Student: The target is a DUF7489 domain-containing protein from Actinomycetes, possibly just one domain of it: MVKSRKVQEEDAWDGVVADKTRRSTDGSGLYHYVEVRLSGGGTGRFRVDKALWETLSVGDRLVKEAGAAAPARA

The site spans strands and loops, and the starting binder is an antibody Fv: VH: EVQLVQSGAEVKKPGSSVKVSCKASGGTFRRYTISWVRQAPGQGLEWMGGIFLLADTANYAQKFQGRVTITADESTSTAYMELSSLRSEDTAVYYCARSTGSTVYFDSWGQGTLVTVSS VL: NFMLTQPHSVSESPGKTVTISCTRSSGNIGSSFVYWYQQRPGSAPTTVIYRNTNRPSGVPDRFSGSIDSSSNSASLTISGLKTEDEADYYCQSDDTTDPVIVFGGGTKLTVL

Tutor: H: and L: mark its heavy and light chains, each numbered sequentially; target residues have no prefix. None of these binders has been made or tested, so structures and outcomes alike are predictions. Each trial edits the best design so far, the parent.

Student: I need a binder at least as good as the parent. Does H:S102F clear that bar?

Tutor: Yes, it is predicted to surpass it. In CDR-H3, serine touches L38 and forms a backbone hydrogen bond with A12. Phenylalanine keeps both, packs against V7 and W13, and adds a backbone bond to D14. The ring probably fills a hydrophobic patch that serine cannot. This becomes the parent.

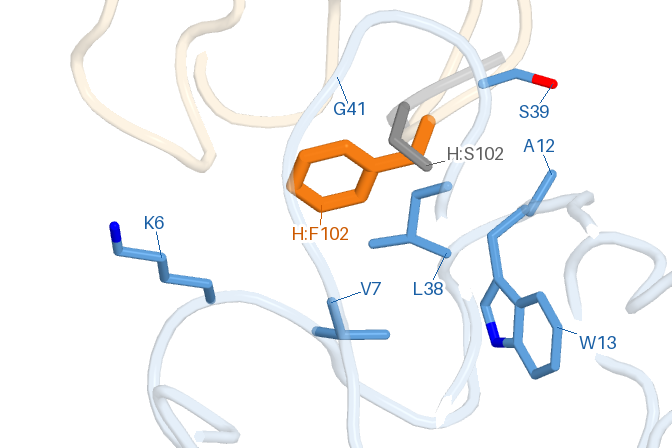
H:S102F, with the old side chain gray, the new one orange, and target K6, V7, A12, W13, L38, S39 and G41 blue. Here and below, any dashes link polar atoms that lie close in one sampled model; the text goes by what most predictions agree on, which may be fewer bonds.

Student: Quick check on L:S31E: gain, loss, or wash?

Tutor: A large predicted loss, so the parent stays. This CDR-L1 serine only grazes V16. The glutamate variant has no reliable pose, leaving the cause unclear.

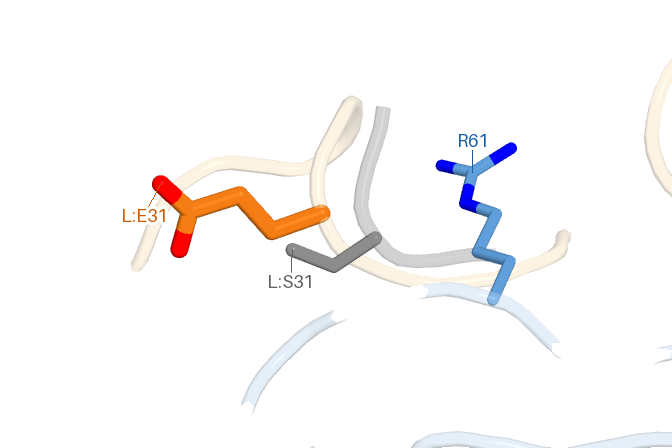
L:S31E beside target R61.

Student: Would L:N52E hurt binding?

Tutor: No, the prediction shows no real effect. The CDR-L2 asparagine brushes R61, whereas glutamate forms a salt bridge with it. Some packing appears elsewhere, but L:G30 loses its backbone hydrogen bond to R61, so the changes may cancel. Asparagine stays.

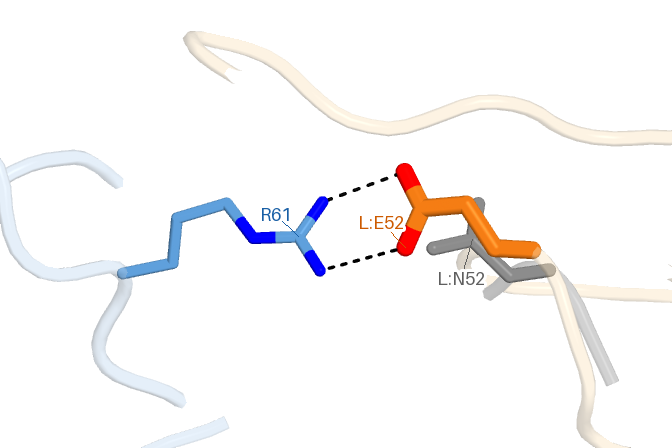
L:N52E beside target R61.

Student: Is L:V100I at least as good as the parent?

Tutor: Yes, it is expected to match it. Neither side chain at this CDR-L3 position steadily contacts the target, so the extra carbon apparently adds nothing. The parent is unchanged.

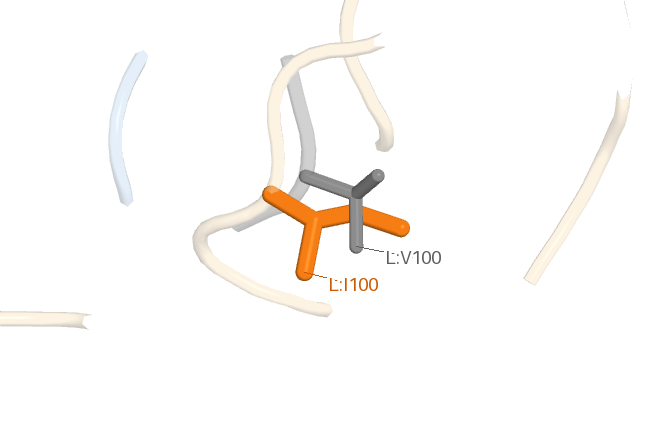
L:V100I, with no target residue close enough to draw.

Student: Gain, loss, or wash for H:N59D?

Tutor: A large computed loss. The CDR-H2 asparagine just reaches G40, and with aspartate the binder cannot be placed confidently. Negative charge may be unwelcome there, though no contacts establish that. The edit is dropped.

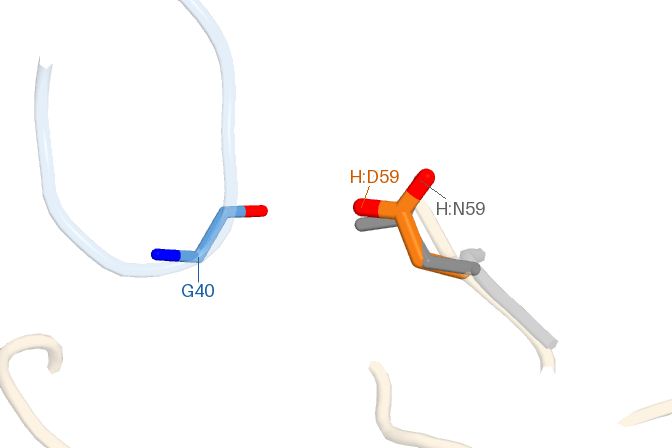
H:N59D laid onto the earlier design's pose, near target G40.

Student: Would H:F52I weaken the hold on the target?

Tutor: No, it is predicted to help, and it carries forward. The CDR-H2 phenylalanine rests on G40, while isoleucine makes no lasting contact. H:T100 gains packing on A12, but H:R31 loses its E10 salt bridge and D11 packing, and H:F102 leaves V7. These contacts don't readily explain the gain.

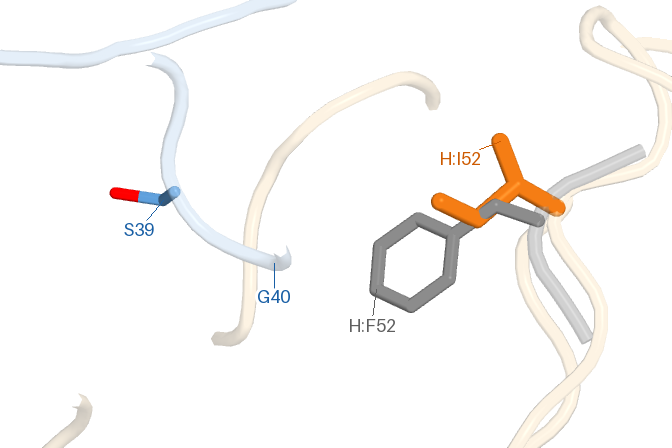
H:F52I near target S39 and G40.

Student: Do H:R30S and H:T100K together measure up to the parent?

Tutor: Yes, they are predicted to beat it, and both are kept. In CDR-H1, neither H:R30 nor H:S30 has a steady target contact. In CDR-H3, threonine packs against A12, whereas lysine only skims A12 and A66. H:R31 regains its E10 salt bridge, and H:F102 loses its backbone bond to D14. Lysine may suit the acidic site, but neither edit can be credited alone.

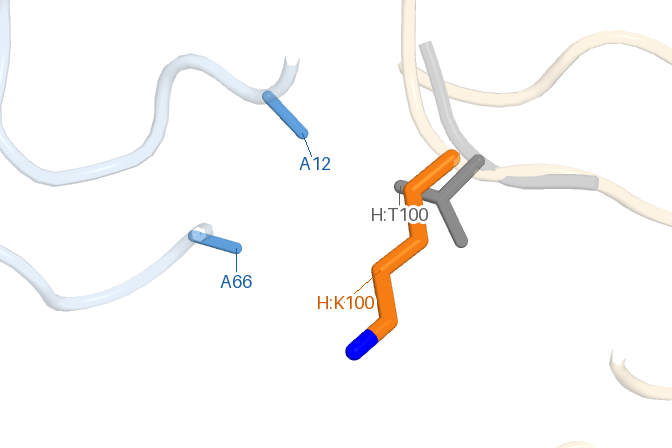
H:T100K near target A12 and A66.

Student: And L:V100I on this parent: gain, loss, or wash?

Tutor: A predicted loss, so valine stays. Both side chains now graze G40, which doesn't explain the difference. An edit that is neutral in one parent can cost something in another.

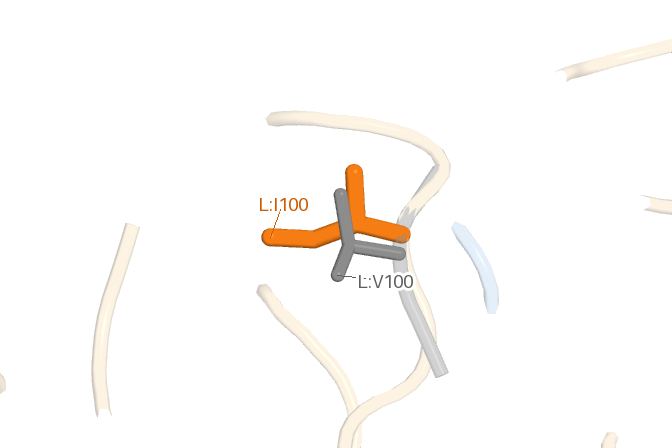
L:V100I in this parent, with no target residue near enough to show.

Student: Would H:T33R hurt how the binder sticks?

Tutor: No, it is expected to help. The CDR-H1 threonine has no stable contact, while arginine hydrogen-bonds to the S39 backbone, and L:T96 gains packing against L38. Arginine's length probably lets it span a gap that threonine cannot. It joins the parent.

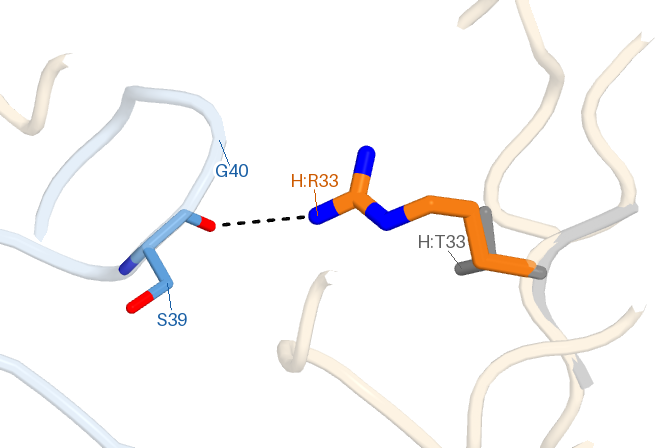
H:T33R near target S39 and G40.

Student: Does H:T57A clear the parent's bar?

Tutor: Yes, it is a predicted tie. Neither threonine nor alanine engages the target steadily from this CDR-H2 position, so trimming it seems immaterial. Threonine remains.

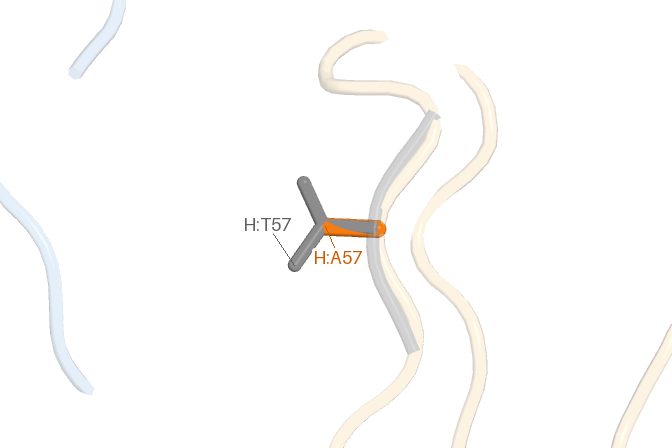
H:T57A, with no target residue within drawing range.

Student: Quick check on H:F102S: gain, loss, or wash?

Tutor: A large modelled loss. Serine keeps the A12 backbone bond and L38 contact but gives up W13, and L:T96 comes off L38. New contacts elsewhere with G40 and R61 apparently don't compensate. This reversal supports the inference that the ring against W13 matters, and phenylalanine stays.

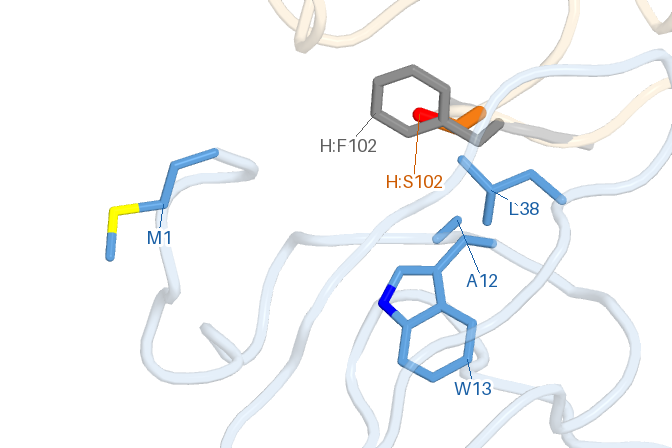
H:F102S with target M1, A12, W13 and L38.

Student: Would H:T103W together with L:R51L hurt?

Tutor: Yes, they are predicted to hurt badly, and neither is kept. In the parent, H:T103 in CDR-H3 lies against A12 and W13, while L:R51 in CDR-L2 touches V63 and forms a salt bridge with E65. The variant has no trustworthy pose. Tryptophan may crowd the site and leucine cannot pair with E65, but the blame cannot be divided.

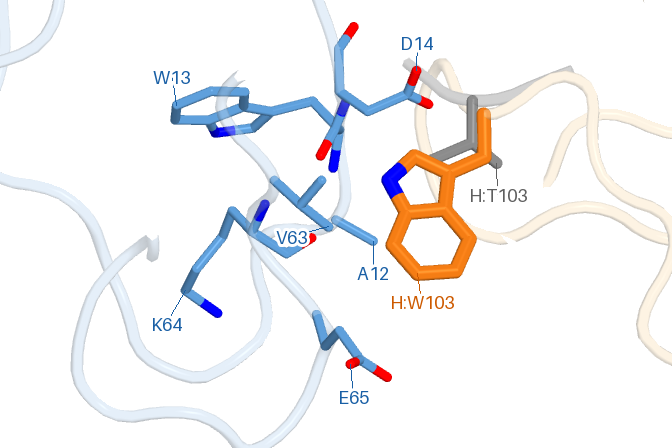
H:T103W with target A12, W13, D14, V63, K64 and E65.

Student: Is H:R31K at least the parent's equal?

Tutor: No, it is predicted to fall short. Both CDR-H1 residues pack against E10 and form salt bridges with E10 and D11, so the contacts don't distinguish them. Arginine's broader charged group may engage the acids better. It stays.

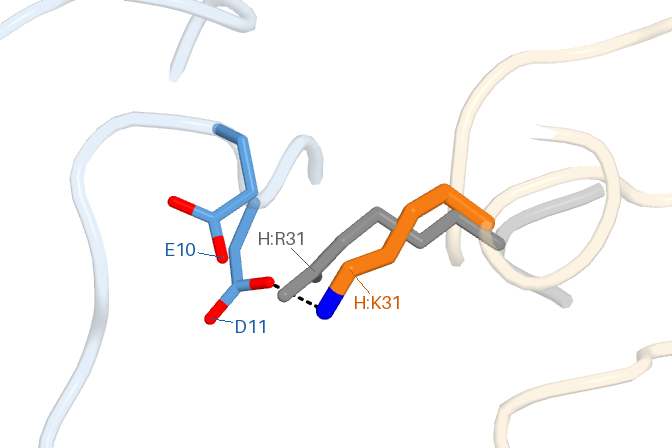
H:R31K beside target E10 and D11.

Student: H:L54I: gain, loss, or wash?

Tutor: A computed wash. The CDR-H2 leucine has no persistent contact, while isoleucine meets D11. Elsewhere, contacts with K6, V7 and Q8 appear, but H:R31 loses packing on E10, and L:T96 on R37 and L38. The trade looks even, and leucine remains.

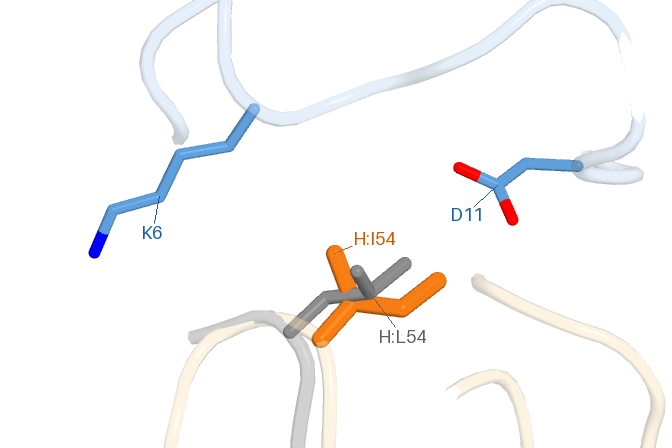
H:L54I near target K6 and D11.

Student: Would L:F33I hurt binding?

Tutor: Yes, the predicted damage is large. The CDR-L1 phenylalanine lies across D14, R61, V63 and A74; isoleucine reaches only D14 and R61. L:D94 also loses S39 and G40, while H:R31 rearranges its contacts. The broad ring probably covers this surface better, and it stays.

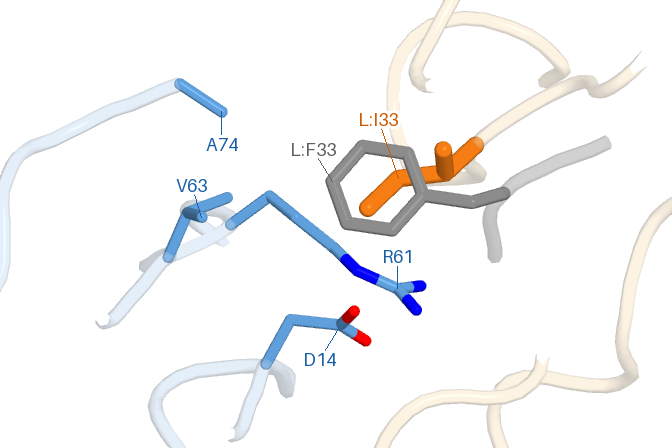
L:F33I with target D14, R61, V63 and A74.

Student: Which design is best overall?

Tutor: The one carrying H:R30S, H:T33R, H:F52I, H:T100K and H:S102F. It is predicted to be far better than the start, with moderate confidence in its interface: VH: EVQLVQSGAEVKKPGSSVKVSCKASGGTFSRYRISWVRQAPGQGLEWMGGIILLADTANYAQKFQGRVTITADESTSTAYMELSSLRSEDTAVYYCARSKGFTVYFDSWGQGTLVTVSS VL: NFMLTQPHSVSESPGKTVTISCTRSSGNIGSSFVYWYQQRPGSAPTTVIYRNTNRPSGVPDRFSGSIDSSSNSASLTISGLKTEDEADYYCQSDDTTDPVIVFGGGTKLTVL

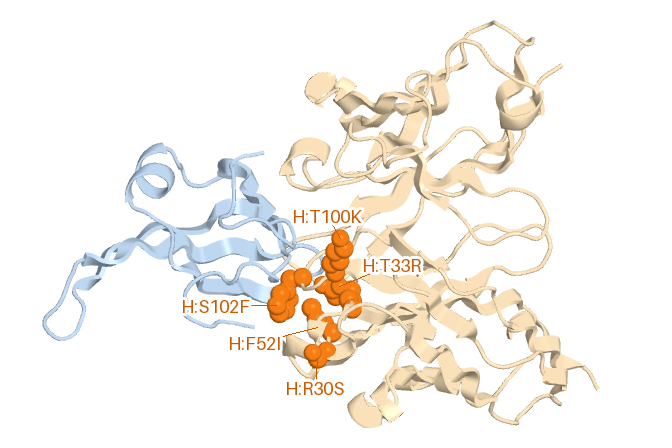
The final complex, with the target pale blue, the binder pale orange, and side chains that differ from the start as orange spheres.

Student: What does this target want from a binder?

Tutor: The predictions favor aromatic rings at H:F102, against W13 and L38, and at L:F33, across D14, R61, V63 and A74. They favor arginine at H:R31 for E10 and D11, and at H:R33 to reach the S39 backbone. They also support keeping compact H:T103 against A12 and W13 and positive L:R51 beside E65, although those are only changed together. H:I52 and the pairing of H:S30 with H:K100 are preferred for less clear reasons.

They disfavor serine or isoleucine in place of the respective rings, lysine for H:R31, the acidic edits L:S31E and H:N59D, and, in the later parent, L:V100I. An added salt bridge, as with L:N52E, does not by itself promise better predicted binding.